The target is a DUF1801 domain-containing protein from an unclassified Chryseobacterium, and the binder is a nanobody of 112 residues. Both are numbered sequentially along the chains shown, so the nanobody positions do not follow an antibody numbering scheme.

Target: MEQYNPFVDEYIEKSQEFAQPILAHIREVVHEVCPEIEEAIKWKFPTFMYKGKILCSMVSFKAYCSMGFWLHDDMKTIKNLETDVEKTNMFSLGKITKLEDLPSKPLLKKIILEAVELTEMGVKLKKASPSKVEIEVPDYFQKV

Starting nanobody: EVQLVESGGGLVQAGGSLRLSCVASGITLKNNLNAWYRQPPGNERDWVATILGDETFYADSVKGRFTVSRDNAKNTLYLQMNSLEPEDTATYYCWDARGEIWGQGTLVTVSS

Predicted complex (target, then binder):
């Protein structure tokens, strides 16, 4: 996996015009906080990998973007952001239609940093097995 | 105990339809990324479809023919398979991202 994956470039370029600056900003901040981050495409959307594990993902839909954190249940910074919108583990920051819908850059960095620290501590108890054997969930590989 | 149980597989002729179900216990599907995978005989397990919130994603080979859905009240994931082809023959598995857990699989055989 590369730190900057050309398929993520293509994903952003092919997204709706409103989404392009949002996705680019998310990507920039993730790399600022986590210089070792690697990029993949999983389930047809960009996924940010750290130490062989999914840290977070970003997705663009027709009318909004979403950013999700794999460890969202253990993340205090995300719990404090939640208001009255129902959430999933992979849909952590609500619907984002403009840059201002994201947390401020300092807060977004704090959120990403918490995810990095939790990943390093290995708080997921189900990950006791060797990582290669445990990671049998196939990526949706780019065929090109 | 977290468990995913698939059902609804069987033998069907090409062009037919089947609806697969995956009932979850010990974990709530609503807050997770849920997916269907399939393993054709003698082959690797391939991604089929994913539901995340209200949004769905499909492998190119099934787009337009398969529909993934979730009933949060029943804690059940569905795969509606239409216009089935012999190449869709596989064991179908549901998967849940939070539990990182697979079901036991349900066999779908599509005859010509």
């Amino acid at each position: 996996m590369e730190q900057y994956n050309p398929f993520v470039d293509e994903y952003i370029e092919k997204s709706q015009e409103f989404a392009q600056p949002i996705l680019a900003h998310i990507r920039e901040v993730v790399h600022e906080v986590c210089p070792e981050i690697e990029e993949a495409i999983k389930w047809k959307f960009p996924t940010f990998m750290y130490k062989g594990k999914i840290l977070c993902s970003m997705v663009s839909f027709k009318a909004y973007c979403s950013m999700g954190f794999w460890l969202h249940d253990d993340m205090k910074t995300i719990k404090n952001l939640e208001t009255d919108v129902e959430k999933t583990n992979m849909f952590s920051l609500g619907k984002i239609t403009k840059l201002e819908d994201l947390p401020s850059k300092p807060l977004l960095k704090k959120i990403i940093l918490e995810a990095v620290e939790l990943t390093e501590m290995g708080v997921k108890l189900k990950k006791a097995s060797p990582s290669k054997v445990e990671i049998e969930v196939p990526d949706y590989f780019q065929k090109v | 105990e977290v468990q995913l149980v698939e059902s609804g597989g069987g033998l069907v002729q090409a062009g037919g339809s089947l609806r697969l179900s995956c009932v979850a216990s010990g974990i709530t599907l609503k807050n997770n990324l849920n997916a269907w995978y399939r393993q054709p005989p003698g082959n690797e397990r391939d991604w089929v479809a994913t539901i995340l919130g209200d949004e769905t994603f499909y492998a190119d080979s099934v787009k337009g023919r398969f529909t993934v859905s979730r009933d949060n009240a029943k804690n059940t994931l569905y795969l509606q398979m239409n216009s089935l082809e012999p190449e869709d023959t596989a064991t179908y598995y549901c998967w849940d991202a939070r539990g990182e857990i697979w079901g036991q699989g349900t066999l779908v055989t599509v005859s010509s």

All structures here are computed rather than measured, and each effect on binding is likewise a computational call, drawn from how a structure prediction model judged the interface.

In the starting model, the nanobody sits on a target surface rich in aromatic and other hydrophobic side chains, with charged residues among them. From CDR1, binder L33 packs against target W43 and M90. From CDR2, L52 rests on target F45 and M90, F57 on F45, V59 and F61, T50 on W43, and E55 on F61. From CDR3, W95 packs on target W43 and W70, A97 touches W70, and R98 forms a salt bridge with D73. The framework contributes too: Y37 hydrogen-bonds to target W43, W47 packs on W43 and K44, and D60 pairs with K44. This design is the first reference.

The first variant carries L33Y in CDR1 and A97V in CDR3. When the pair is modeled, the complex with the target is predicted to be strongly destabilized. In the reference, L33 packs on target W43 and M90, and A97 on W70; the variant's model is too uncertain to assign new contacts. Both mutations add bulk at a packed surface, so crowding is a plausible cause. The reference stays.

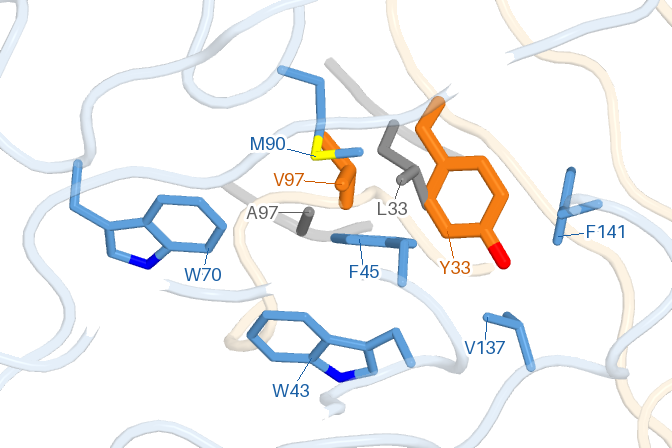
L33Y and A97V near target W43, W70 and M90, with the old side chains in gray, the new ones in orange and the target's residues in blue. Each close-up shows one of several predicted models, with close polar atoms joined by dashes; the text counts only contacts that most of the models share.

The next variant combines K30S in CDR1 with L52N in CDR2. Relative to the reference, it is predicted to be a much poorer binder of the target. K30 has no lasting contact to lose, whereas L52 packs on target F45 and M90. Asparagine is polar and probably suits that hydrophobic patch less well, though the new interface cannot be read with confidence. The reference is unchanged.

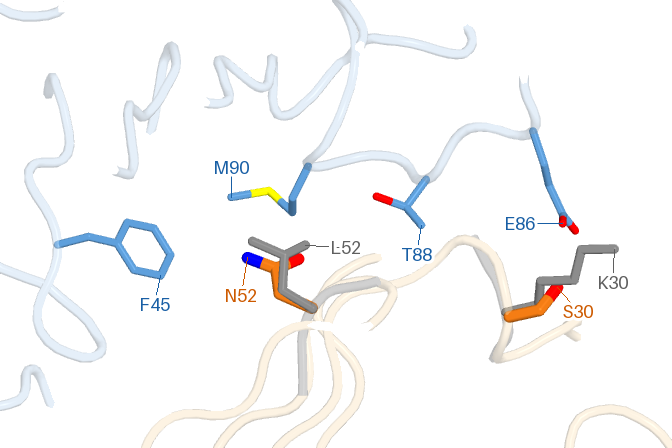
L52N and K30S, laid onto the earlier design's pose, near target F45, E86, T88 and M90.

F57T in CDR2 and R98W in CDR3 come next. Together they are predicted to render the binder less sticky toward the target. F57 had packed on target F45, V59 and F61, and R98 had paired with D73. Tryptophan carries no charge, so it cannot replace that salt bridge, a likely part of the loss. The model leaves the new contacts unsettled, and the reference remains in place.

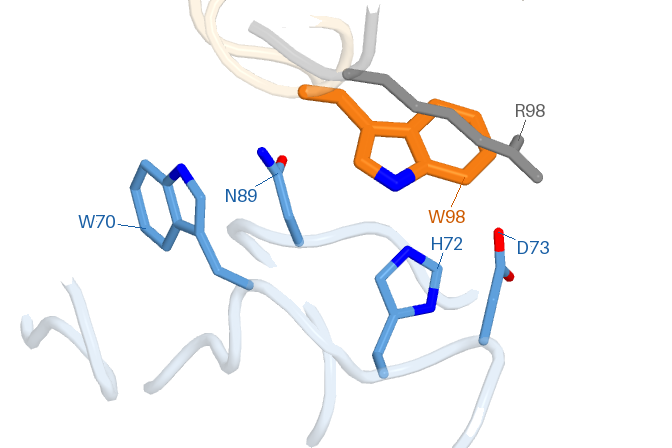
R98W near target W70, H72, D73 and N89.

E55D in CDR2 is then paired with E100Q in CDR3. Next to the reference, this variant is predicted to bind the target worse. E55 packs on target F61, while E100 makes only slight contact with W70, K126 and K127. Glutamine removes a negative charge near those two lysines, which may contribute, but no dependable new interface is available to test the idea. The reference is kept.

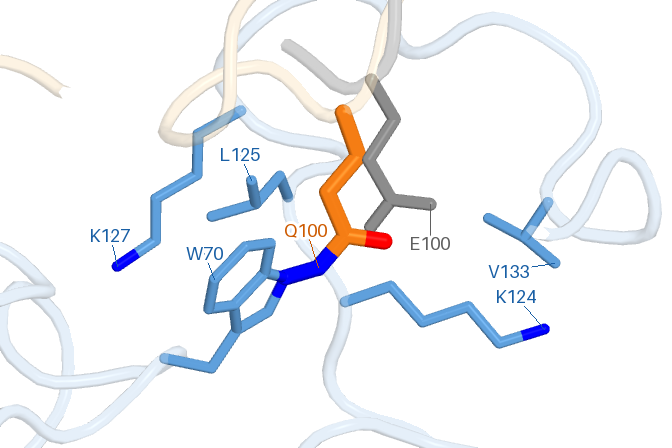
E100Q near target W70, K124 and K127.

The following variant has T50K in CDR2 and E100Y in CDR3. When these are modeled, the complex is predicted to be strongly destabilized. T50 packs on target W43, and E100 lies lightly against W70, K126 and K127. Both mutations make the binder more positive, which is plausibly unhelpful on a surface containing several lysines. Where the new side chains settle is unclear. The reference stands.

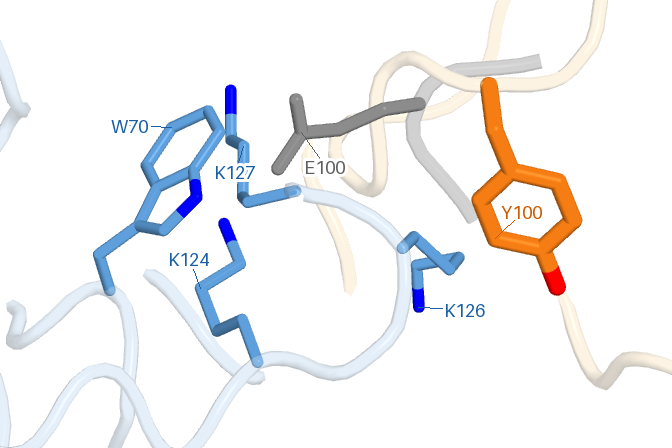
E100Y, laid onto the earlier design's pose, near target W70, K124, K126 and K127.

L33M in CDR1 and G99L in CDR3 are tried together. Relative to the reference, the variant is predicted to be a much better binder of the target. M33 packs on target W43, F45 and W70, and methionine's flexible, hydrophobic side chain may suit this aromatic pocket. L99, like G99, makes no lasting contact. The pose shifts: N31 now packs on target N89, A97 on M90, and R98 hydrogen-bonds to the backbone of T88, while L52 leaves M90 and W95 leaves W70. The two mutations are not separated, so neither earns sole credit. This variant becomes the reference.

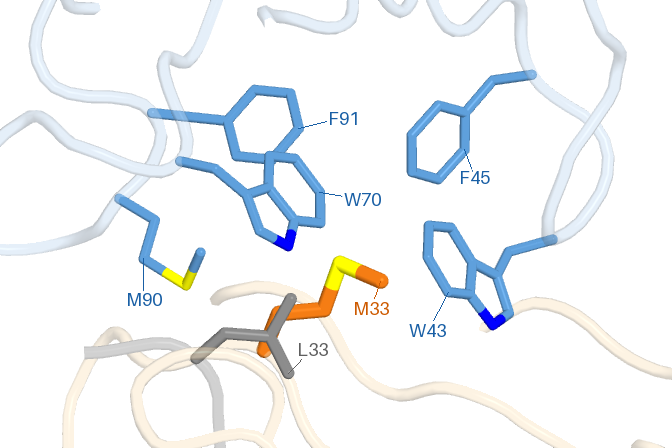
L33M near target W43, F45, W70, M90 and F91.

On this new reference, N31D in CDR1 is combined with R98K in CDR3. The pair is predicted to render the binder less sticky toward the target. D31 keeps its packing on target N89 and adds hydrogen bonds to T88 and, backbone to backbone, to M90. K98 retains the salt bridge with D73 but loses R98's contacts with H72, the T88 backbone and M90. That narrower set of contacts may outweigh the gains at 31. The reference is retained.

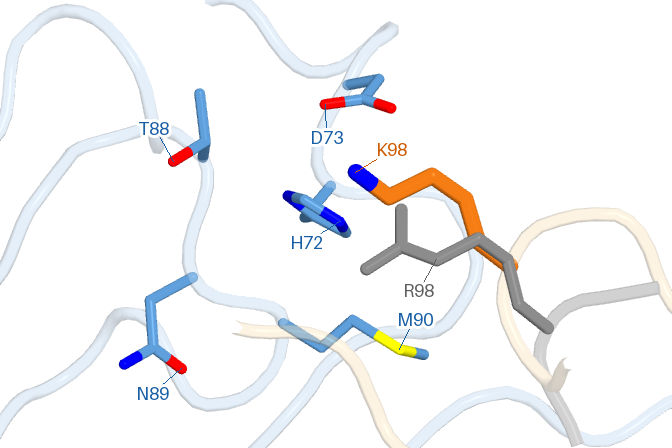
R98K near target H72, D73, T88, N89 and M90.

R98K appears again, now with I101T, also in CDR3. Next to the reference, this variant is predicted to bind the target worse. K98 again keeps only the D73 salt bridge, while position 101 has no lasting contact before or after. In a shifted pose, L52 regains target M90, W95 regains W70, and the Y58 backbone hydrogen-bonds to K44, but N31 leaves N89. The reduced reach of K98 is again a reasonable suspect, though I101T could also matter. The reference does not change.

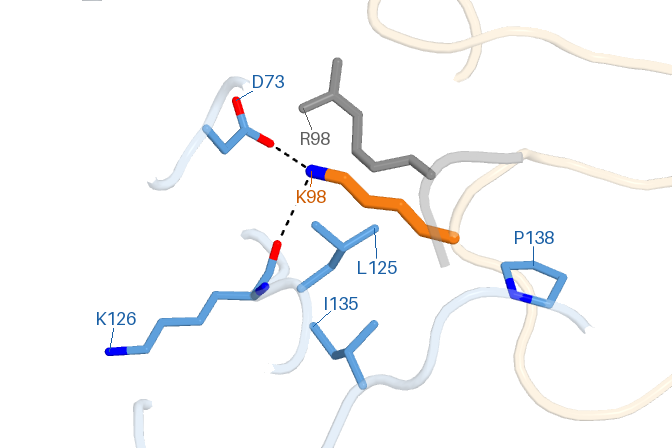
R98K near target D73, with the old binder laid onto the new pose and target L125, K126, I135 and P138 also shown.

N32Y in CDR1 and Y58D in CDR2 follow. When they are modeled, the complex is predicted to be destabilized. Y32 trades a light touch on target M90 for one on N89, and D58 gains a backbone hydrogen bond to K44. As the pose moves, L52 reaches M90, W95 packs on W70 and E100 hydrogen-bonds to W70; in exchange, N31 loses N89, A97 loses M90 and R98 loses the T88 backbone. With gains and losses so mixed, the contacts do not clearly explain the result. The reference carries on.

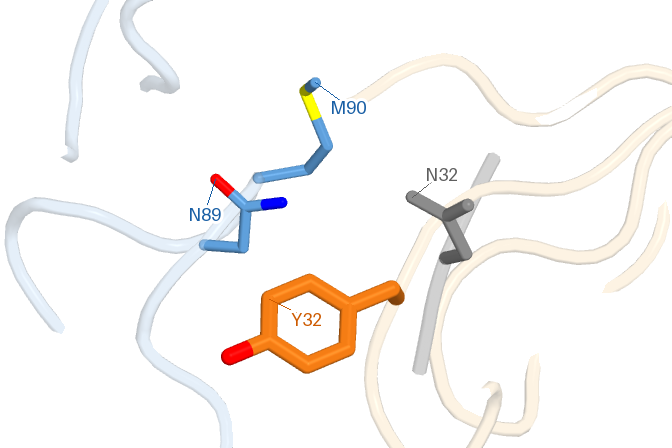
N32Y near target N89 and M90.

The next pair is F57M in CDR2 and R98Q in CDR3. Relative to the reference, it is predicted to make a poorer binder of the target. M57 still packs on target F45 and F61 but gives up K44 and V59. Q98 hydrogen-bonds to H72 and D73, yet, being neutral, it cannot form the salt bridge, and its contacts with T88 and M90 disappear. That lost charge pairing is a likely contributor. The Y58 backbone gains K44, while N31 leaves N89. The reference is unaltered.

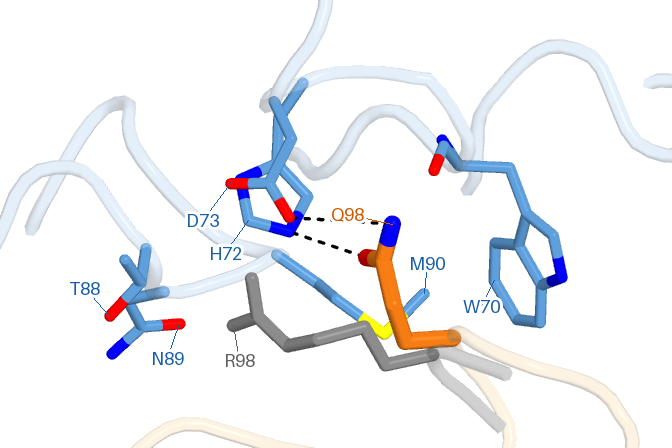
R98Q near target W70, H72, D73, T88, N89 and M90.

N31V in CDR1 is now joined by I101Q in CDR3. The variant is predicted to be less sticky toward the target. V31 packs on target T88 and N89, Q101 packs on K127 and K132 and hydrogen-bonds to the K132 backbone, and V2 reaches A128. However, the pose shifts and R98 loses both the T88 backbone and M90. The new peripheral contacts may not repay that loss. The reference holds.

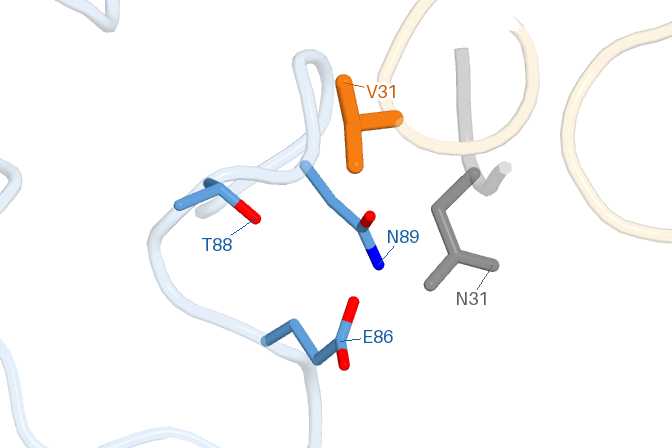
N31V near target E86, T88 and N89, with the old binder laid onto the new pose.

F57V in CDR2 and A97G in CDR3 are introduced together. Next to the reference, this variant is predicted to bind the target better. V57 packs on target K44 and F45, giving up V59 and F61; G97 exchanges packing on M90 for a backbone hydrogen bond to W70. Nearby, M33 adds M90, and E55 packs on and hydrogen-bonds to Y64, although T50 leaves W43. Two smaller side chains may allow a closer fit, but the mutations' shares cannot be told apart. This variant is the new reference.

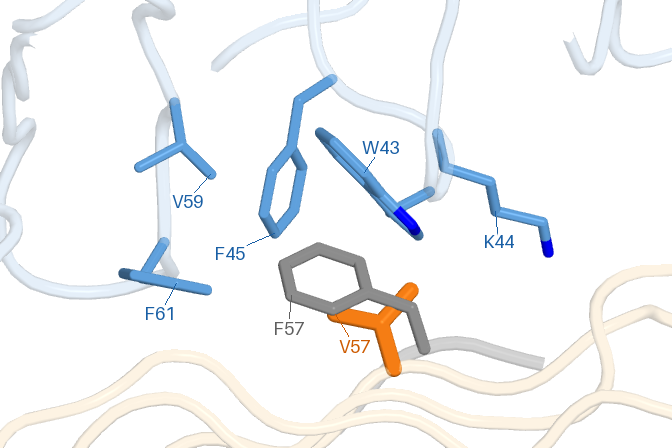
F57V near target W43, K44, F45, V59 and F61.

N32Y returns, this time with G97P in CDR3. When the pair is modeled, the complex is predicted to be strongly destabilized. Y32 hydrogen-bonds to target H72 and packs on T88 and N89, replacing N32's packing on M90. P97 packs on W70 but loses the backbone hydrogen bond that G97 made there. In the shifted pose, K30 loses its salt bridge with E86, and N31 loses its packing on N89 and exchanges its T88 hydrogen bond for one from its backbone. Loss of these polar links may explain much of the drop. The reference stays put.

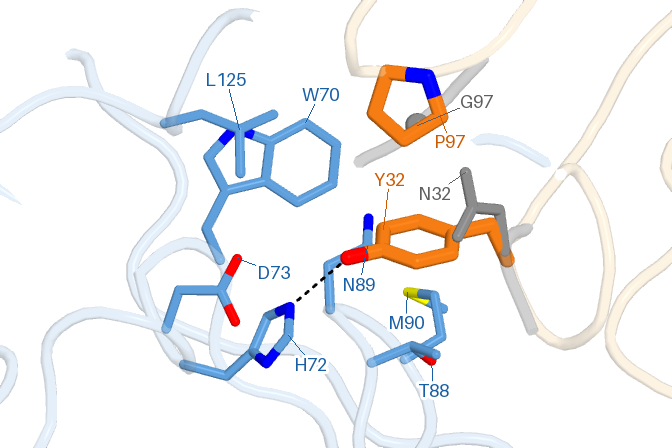
N32Y and G97P near target W70, H72, D73, T88, N89 and M90.

N31R in CDR1 is tested with L52F in CDR2. Relative to the reference, the variant is predicted to be a much poorer binder of the target. R31 forms a salt bridge with target E86 but abandons N31's contacts with T88, N89 and M90. F52 packs on F45, F61, M90 and F91, more partners than L52's F61 and F91. W95 also gains W70, while N32 loses M90, V57 loses F45 and R98 loses H72. The added bulk of both side chains may disturb their neighbors. The reference is not replaced.

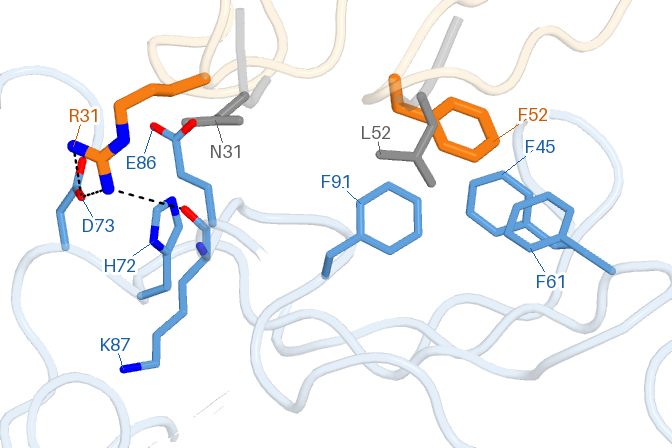
N31R and L52F near target F45, F61, E86 and F91.

V57M in CDR2 and L99I in CDR3 form the last variant. It is predicted to be less sticky toward the target. M57 keeps target F45 but loses K44, and I99 loses L99's faint contact with I135. The pose shifts so that L52 gains M90, while K30 loses E86 and N31 loses its T88 hydrogen bond and N89 packing. The larger side chain at 57 may fit less well, though L99I is not excluded as a cause. The reference remains.

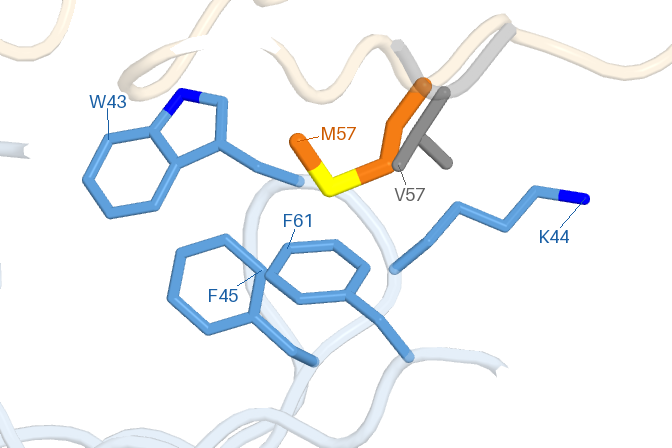
V57M near target W43, K44, F45 and F61.

The best design overall is therefore the variant that added F57V and A97G to L33M and G99L. It is predicted to bind far better than the starting nanobody.

Final nanobody: EVQLVESGGGLVQAGGSLRLSCVASGITLKNNMNAWYRQPPGNERDWVATILGDETVYADSVKGRFTVSRDNAKNTLYLQMNSLEPEDTATYYCWDGRLEIWGQGTLVTVSS

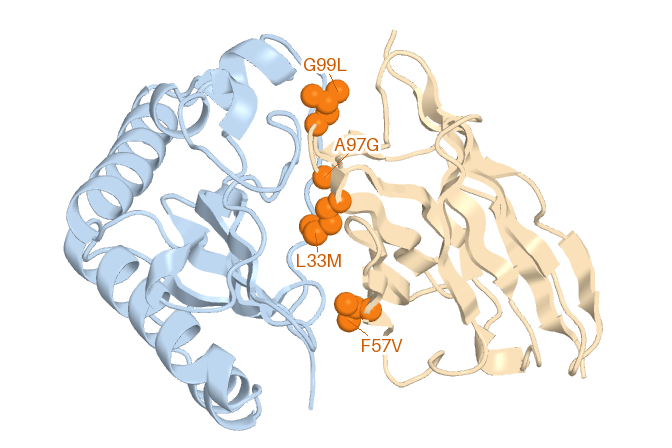
The whole final complex, with the target in pale blue, the binder in pale orange and the side chains that differ from the start shown as orange spheres.

What this target wants, as far as the predictions go, is a hydrophobic center framed by well-placed polar and charged contacts. At binder position 33 they favor methionine, which in the final model packs on target W43, F45, W70, M90 and F91; tyrosine fares badly there, though only alongside A97V. Position 52 favors leucine over polar asparagine or bulky phenylalanine, and position 57 favors compact, hydrophobic valine over phenylalanine, methionine or threonine. At 97, glycine looks best, while valine and proline accompany large losses.

Around this center, the predictions favor arginine at 98, where it reaches target H72, D73, T88 and M90. Lysine, glutamine and tryptophan all come with poorer predicted binding, so a single salt bridge or a pair of hydrogen bonds seems insufficient. Asparagine at 31 is worth keeping for its links to E86, T88, N89 and M90, as is K30 for its salt bridge with E86. Asparagine at 32 also looks preferable to tyrosine. Glutamate at 100 is the safer choice near the target's lysines, and framework residues Y37, W47 and D60 hold the W43 and K44 edge, although they were never varied. Extra bulk in the packed center, lost charge at 98 and added positive charge near the lysines are best avoided. Because every variant paired two mutations, these remain preferences to test one at a time, not settled rules.